Mutations at an antibody interface with ClpS

The surface covered by the binder combined helices, rich in methionine and glutamate, with neighbouring loops. It belonged to the ATP-dependent Clp protease adapter protein ClpS of Turicimonas muris, and the binder was an antibody Fv.

Target sequence: MSCSQTGSSTRVKPKVKPYKRPNRWSVILHNDDVTTMEFVVMLLKEVFGKSTEDAMTIMLKVHEEGRGVAGIYSKDLAETKMMKSREMARAEGYPLKITIEENE

Starting design: VH: QVQLVQSGAEVKKPGASVKVSCKASGYTFTNHFIVWVRQAPGQGLEWMGDLLPAIGRTFYSENFKGRVTMTRDTSTSTVYMELSSLRSEDTAVYYCARYLSGWHTPGHWGQGTLVTVSS VL: DIQMTQSPSSLSASVGDRVTITCQASQDTDGFVSWYQQKPGKAPKLLIYYASFLGDGVPSRFSGSGSGQDYTLTISSLQPEDFATYYCLQQSIRTSTFGQGTKLEIK

The two are predicted to dock like this:
């Protein structure tokens, strides 16, 4: 392989930007007056795979701070978990608001 | 201020039904579950079931499933508990209560309704 | 179903005593345990929710602790108005289960 100036400069090329990694997306649970914290803990464990301790910590953030991060994923997976969470909440009659937001 | 006011005492024969009312005030009625808990004389508290007034969703203890029905009337902010096929062991004080906002924890209680089932 | 076993069934104590009452669940409750005080002829009154949060207007001599399957209500210095029956309650997303109660009597 030649060490041509063209080959070496392509590793740093000012005209070719580094490929950006896909941004990570947070799934956010929002507090309300109807949805119970018992349901929030169950949801965090079953949909988001949280341990008991982590689920309790996130639940308390939702209750006390009005919102909490349930997990961080690729966009497609975050959307899937948001939609599953919403489906489960509506099945119980809860108005739980679940959103996703891009990190950074 | 949250208030739950229940209907008056009832005396029933075995095999009859009873319907106890619980009128709520001081909050947005449709946004909070109402739970029913009973207490037989000299005995402990027994959870019977709850209802979310906004959609009429109910969930009953297996001990009462098939005999208990909970309904609501949103125009009067009232929940009803009906217990059928009464037996002497159903003699108890029946309480309604509202959960704390965001918890499955009864926080505000009615005054109780004595139902006596005498043979 | 989760079972809640309360201990003791009854106890006698004097004003000023420190009193502890325990509840054991048949399985992990994720901290969703509450405590109630009930006086004769009255509705129950919420003391503690989510294992350790003090209910509104409840005196600070009442405290709760515990995790997993084991939960404790403590009264740090018993007052004359504290003689009552105490219940724990486990809450799930659909059902709830009371302990059988602890009668606290004056010695």
């Amino acid at each position: 392989m030649s060490c041509s100036q063209t080959g070496s400069s392509t590793r740093v090329k000012p005209k070719v930007k580094p490929y950006k990694r896909p941004n990570r997306w947070s799934v956010i649970l929002h507090n309300d007056d109807v949805t119970t914290m018992e349901f929030v803990v169950m949801l965090l464990k079953e949909v988001f795979g949280k341990s008991t301790e982590d689920a309790m910590t996130i639940m308390l953030k939702v209750h006390e701070e009005g919102r909490g991060v349930a997990g961080i994923y690729s966009k497609d997976l975050a959307e899937t978990k948001m939609m599953k969470s919403r489906e489960m909440a509506r099945a119980e009659g809860y108005p739980l608001k679940i959103t996703i937001e891009e990190n950074e | 201020q949250v208030q739950l006011v229940q209907s008056g005492a009832e005396v029933k024969k075995p095999g009859a039904s009873v319907k106890v009312s619980c009128k709520a005030s001081g909050y947005t009625f449709t946004n909070h579950f109402i739970v029913w808990v009973r207490q037989a004389p000299g005995q402990g508290l027994e959870w019977m079931g709850d209802l979310l007034p906004a959609i009429g969703r109910t969930f009953y203890s297996e001990n009462f499933k098939g005999r208990v029905t909970m309904t609501r009337d949103t125009s009067t902010s009232t929940v009803y508990m009906e217990l059928s096929s009464l037996r002497s062991e159903d003699t108890a004080v029946y309480y309604c209560a509202r959960y704390l906002s965001g918890w499955h924890t009864p926080g505000h209680w009615g005054q109780g309704t004595l139902v006596t089932v005498s043979s | 179903d989760i079972q809640m076993t309360q201990s003791p069934s009854s106890l006698s104590a004097s004003v000023g005593d420190r009193v502890t009452i325990t509840c054991q669940a048949s399985q992990d409750t994720d901290g969703f345990v509450s405590w109630y005080q009930q006086k004769p002829g009255k509705a129950p009154k919420l003391l503690i929710y989510y294992a350790s949060f003090l209910g509104d207007g409840v005196p600070s001599r009442f405290s709760g602790s515990g995790s997993g399957q084991d939960y404790t209500l403590t009264i740090s210095s018993l007052q004359p108005e504290d003689f009552a029956t105490y219940y724990c309650l486990q809450q799930s997303i659909r059902t709830s289960t009371f302990g059988q109660g602890t009668k606290l009597e004056i010695k």

Binder residues are marked VH or VL and numbered sequentially along each chain; unmarked residues belong to the target. Each round mutated the best design so far, termed the reference, and was compared with it. All structures were predicted, and every effect came from comparing computed interfaces rather than from measurement.

1. When the binder underwent VL I93V, its complex was predicted to form far less readily. The CDR-L3 isoleucine had rested against E38, F39 and M42. Valine, one carbon shorter, might have filled this site less well, but the variant could not be placed reliably, so the cause remained uncertain.

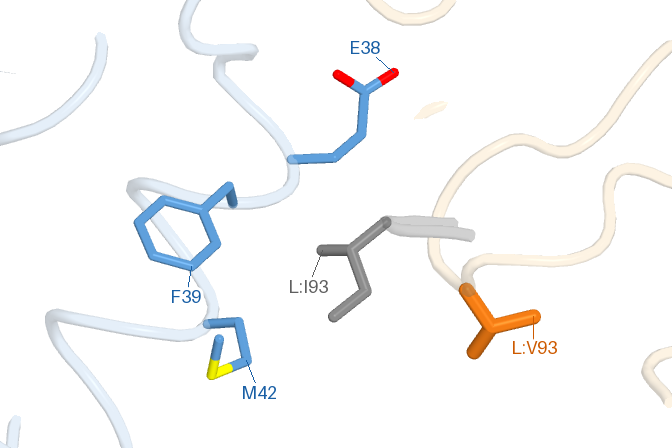
VL I93V overlaid on the earlier pose near E38, F39 and M42, with the old side chain gray, the new one orange and target residues blue. Dashes in these pictures mark polar contacts in a single prediction; the text counts only contacts that most of the models share.

2. The VL R94H variant's predicted engagement with the target intensified, and it became the reference. The CDR-L3 arginine had formed a salt bridge with E92, whereas histidine hydrogen-bonded to that glutamate and lay against it. VH L52 also gained contact with Y94. A compact polar ring apparently suited E92, which already had a positive partner in VH R57.

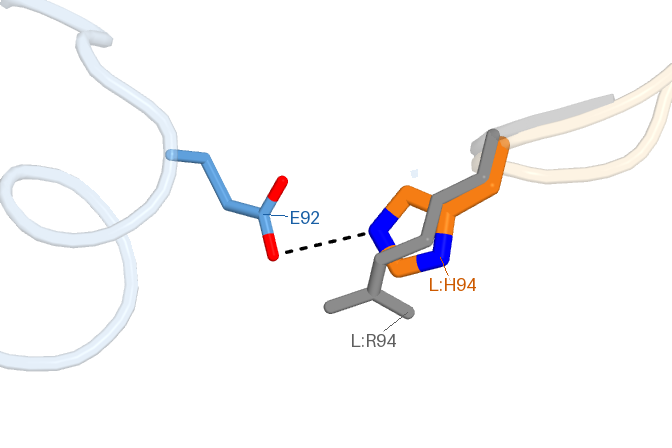
VL R94H beside E92.

3. Adding VH F33Y and VL F32D was expected to make binding much weaker. VH F33 had contacted Y94, while VL F32, in CDR-L1, had covered M37, E38, V41 and M59. No dependable pose emerged. Placing aspartate on a largely nonpolar patch, beside a glutamate, was a plausible liability, although neither mutation was tested alone.

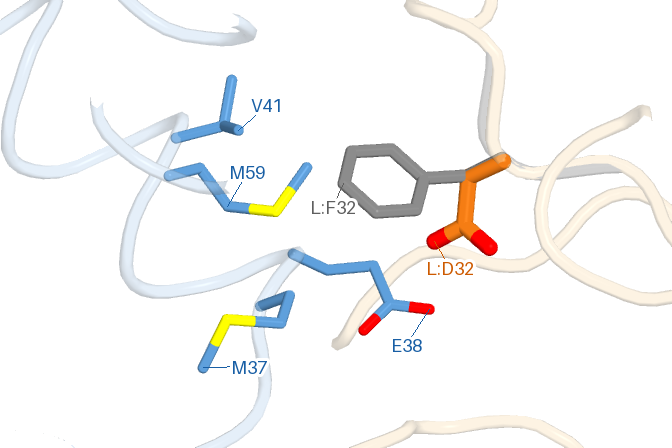
VL F32D overlaid on the earlier pose among M37, E38, V41 and M59.

4. Under VH W103L, VH H104Q and VL H94K, modelled affinity moved sharply downward. The CDR-H3 tryptophan had spanned M37, M59 and H63, but leucine reached only M37. VH Q104 kept the backbone hydrogen bond to E38 and also bonded to T36, while VL K94 lost the hold on E92. VL F53 also left L60. The smaller nonpolar footprint and the lost E92 contact could both have contributed.

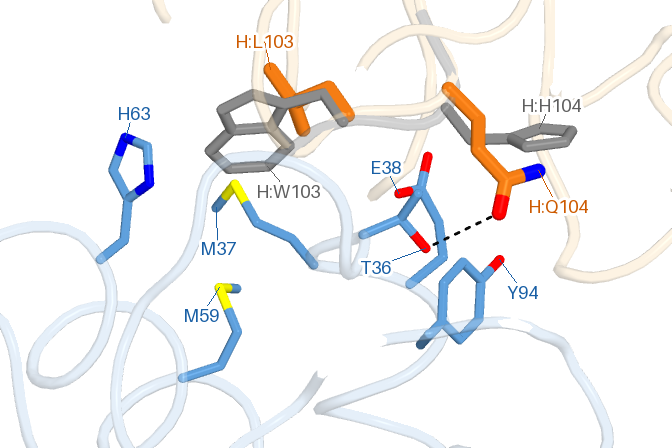
VH W103L and VH H104Q near T36, M37, E38, M59 and H63.

5. Predicted affinity following VH F33Y and VL F32Y turned out far lower. Each mutation added a hydroxyl to an interface ring, and the resulting complex was too uncertain to interpret. The patch around M37 and V41 may have accommodated polar groups poorly, but the VH mutation shared with round 3 remained an alternative explanation.

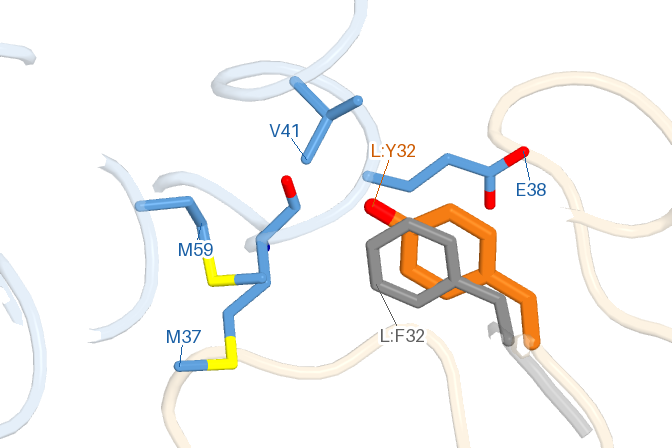
VL F32Y among M37, E38, V41 and M59.

6. With VH F33Y, VL D30S and VL Q91T, the complex was predicted to form more readily, and all three mutations entered the reference. VH Y33, in CDR-H1, stayed against Y94. VL S30 touched M56, giving up the aspartate's contact with V41 and salt bridge with K45. VL T91 hydrogen-bonded to E38, where glutamine had only packed, and VH R57 gained a bond to the A91 backbone. No single mutation could be credited, but tolerance of VH Y33 here suggested that VL position 32 had caused the losses in rounds 3 and 5.

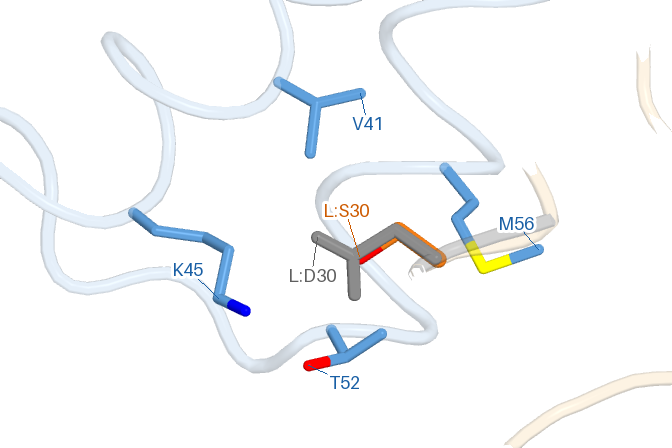
VL D30S near V41, K45, T52 and M56.

7. The variant carrying VH S101R, VH H104W and VL T91R likely engaged the target far less, according to the prediction. VH S101 had only grazed D33, but VH H104 had hydrogen-bonded to T36, Y94 and, through a backbone bond, E38, which VL T91 also bonded. No credible pose was obtained. All three replacements were larger, so crowding may have outweighed any attraction between the arginines and this acidic surface.

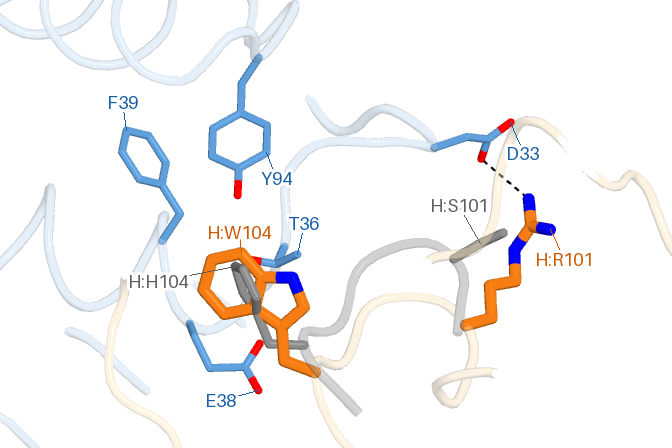
VH H104W and VH S101R near D33, T36, E38, F39 and Y94.

8. Adding VL D28G and VL S92A was expected to make binding weaker. The original residues had merely brushed T52 and E38, respectively, and neither replacement kept a steady contact. Although VL T91 gained packing against E38, VL I93 lost its contacts with E38, F39 and M42. These peripheral residues may therefore have helped to position the light-chain loops.

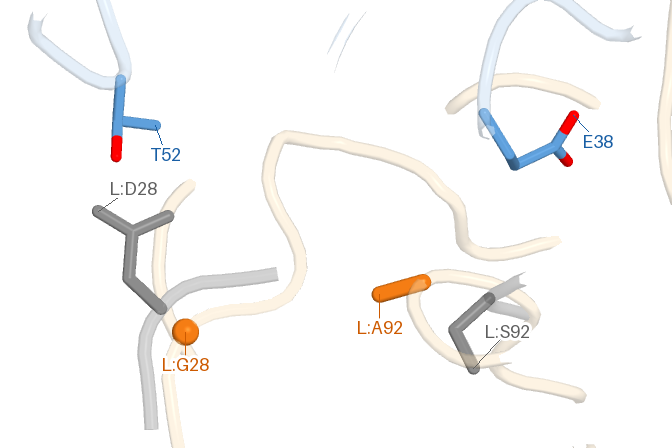
VL D28G and VL S92A near T52 and E38.

9. Under VH N31T and VH G102L, computed affinity fell steeply. Threonine lost the asparagine's contact with V34. Leucine preserved the glycine's backbone bond with M37 and added packing on D33, V34 and M37, but neighbouring VH W103 lost H63. New hydrogen bonds from CDR-L1 to T52 and K45 did not compensate. The leucine may have disturbed the tryptophan, though the loss at V34 could also have mattered.

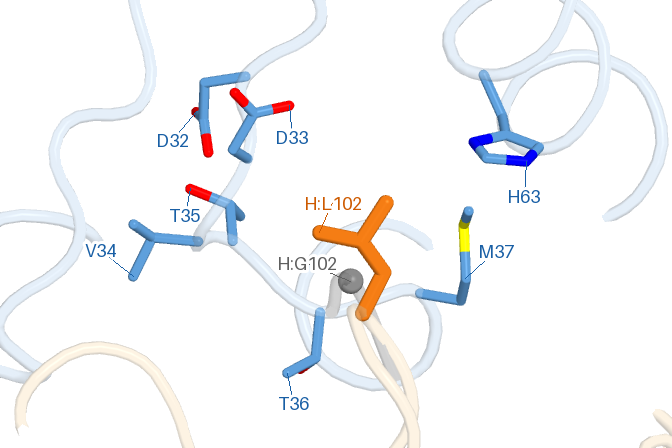
VH G102L near D33, V34, M37 and H63.

10. Modelled affinity following VH G102N, VH W103S and VL I93V turned out lower. Asparagine added hydrogen bonds to the backbone of D32 and T35, while serine abandoned the tryptophan's site on M37, M59 and H63. Removal of that ring seemed the likeliest cost. VL V93 retained E38, F39 and M42 here, so lost packing did not readily explain round 1.

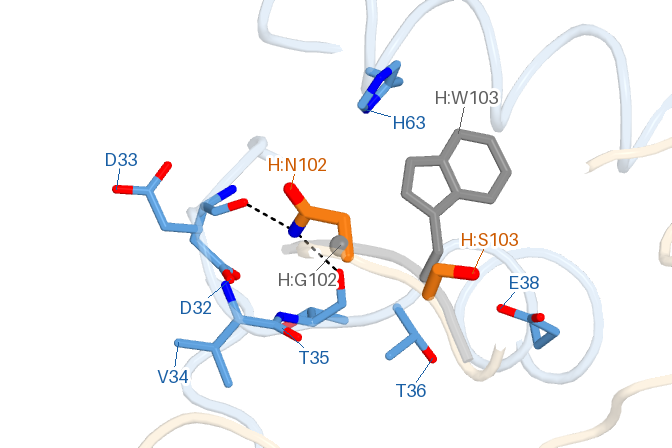
VH G102N and VH W103S near D32, T35, T36, E38 and H63.

11. When the binder underwent VH F59L and VL T91F, its complex was predicted to form much less readily. VH F59 had lain at the fringe of E92, whereas VL T91 had hydrogen-bonded to E38. The variant lacked a trustworthy pose. Phenylalanine could not supply that bond and, like arginine in round 7, may have been too bulky.

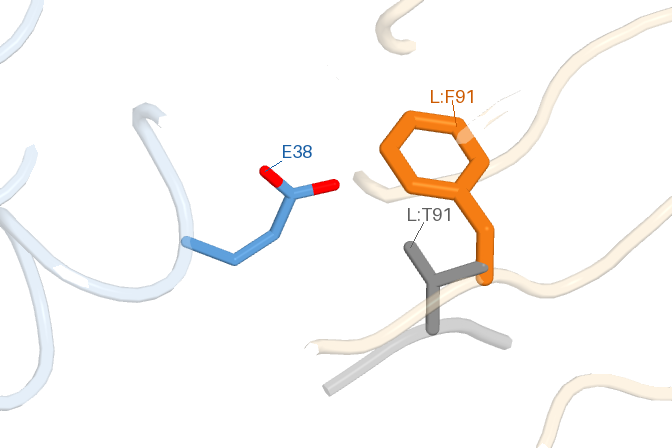
VL T91F beside E38.

12. For the VH L52V and VH F59Y variant, predicted engagement remained about steady, and the reference was kept. In CDR-H2, valine loosened the leucine's contact with G93, while the new tyrosine hydrogen-bonded to E92. VH Y33 gained a bond to the E92 backbone, but VH R57 lost its packing on that residue. Gains and losses appeared to cancel.

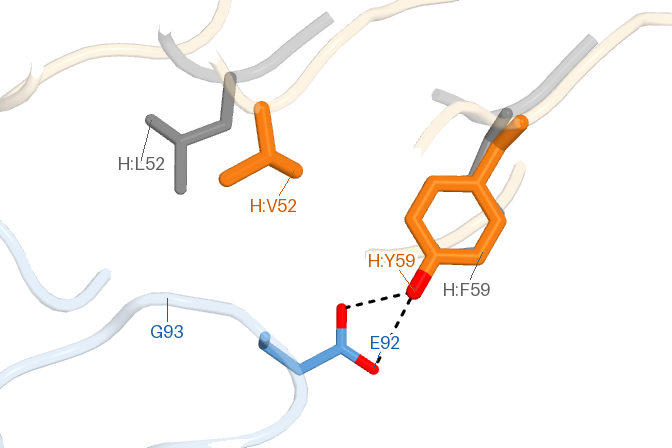
VH L52V and VH F59Y near E92 and G93.

13. Adding VH W103Q and VL F53I was expected to make binding far weaker. Glutamine kept M37 but not M59 or H63, much as leucine had in round 4. In CDR-L2, isoleucine lost the phenylalanine's contact with L60. Both mutations removed aromatic cover from the same helix, and their costs could not be separated.

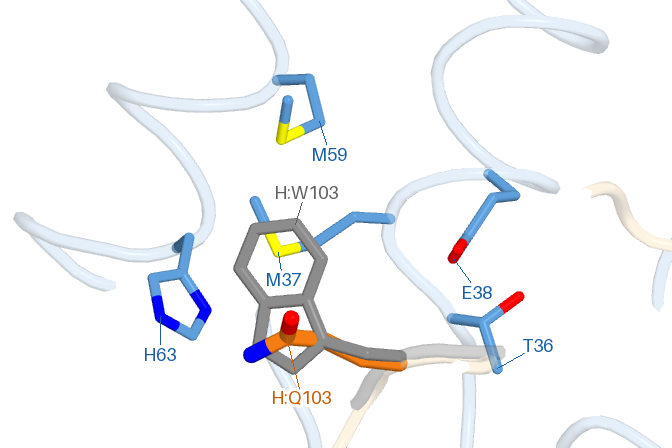
VH W103Q near M37, M59 and H63.

14. Under VL Y50S alone, predicted affinity dropped markedly. The CDR-L2 tyrosine had lain across M59 and L60, whereas serine only skimmed M56. VL F32 also took over the M56 contact from VL S30. This single mutation gave the clearest indication that M59 and L60 needed a large side chain to cover them.

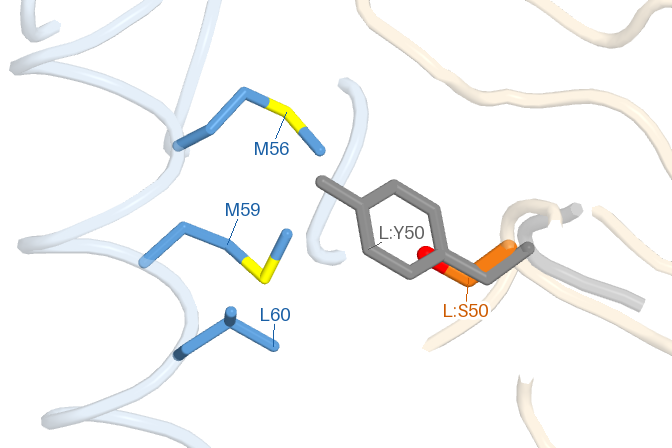
VL Y50S near M56, M59 and L60.

15. Computed affinity following VH G102N and VH H104K turned out higher, and both mutations were retained. Asparagine again bonded to the D32 and T35 backbone, kept the backbone bond with M37, and packed on M37 and H63, this time with VH W103 in place. Lysine gave up the histidine's bonds to T36 and Y94 but still lay against T36 and E38, keeping the E38 backbone bond. Its charge may have suited the acidic surroundings, although no salt bridge appeared and neither mutation was isolated.

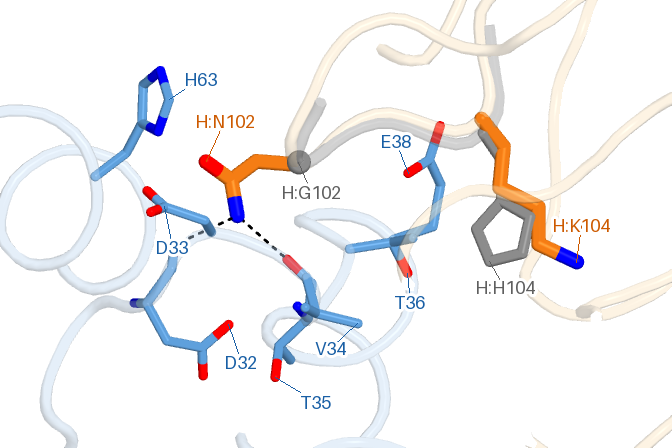
VH G102N and VH H104K near D32, T35, T36, E38 and H63.

The design from round 15 was the best overall, with a confidently modelled interface and much stronger predicted binding than the start. It carried VH F33Y, G102N and H104K together with VL D30S, Q91T and R94H.

Final design: VH: QVQLVQSGAEVKKPGASVKVSCKASGYTFTNHYIVWVRQAPGQGLEWMGDLLPAIGRTFYSENFKGRVTMTRDTSTSTVYMELSSLRSEDTAVYYCARYLSNWKTPGHWGQGTLVTVSS VL: DIQMTQSPSSLSASVGDRVTITCQASQDTSGFVSWYQQKPGKAPKLLIYYASFLGDGVPSRFSGSGSGQDYTLTISSLQPEDFATYYCLQTSIHTSTFGQGTKLEIK

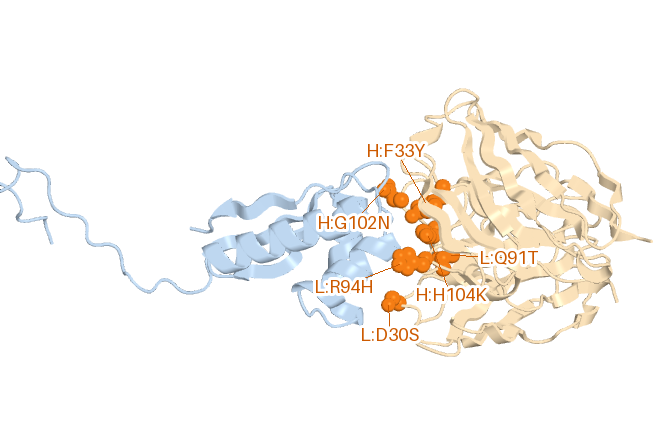
The final complex, with the target pale blue, the binder pale orange and side chains differing from the start as orange spheres.

Taken together, the predictions favored aromatic cover over the target's nonpolar helical surface: VH W103 on M37, M59 and H63, VL F32 on M37 and V41, and VL Y50 and F53 around L60. VL I93 was best left against F39 and M42. Polar sites appeared to prefer compact hydrogen-bonding partners, namely VL T91 at E38, VL H94 alongside VH R57 at E92, and VH N102 at the D32 and T35 backbone, with VH K104 accommodated beside E38. The predictions argued against shrinking the central aromatics, adding polarity at VL 32, placing bulky residues at VL 91, or trimming peripheral residues merely because they made little contact, though much of this evidence came from combined mutations.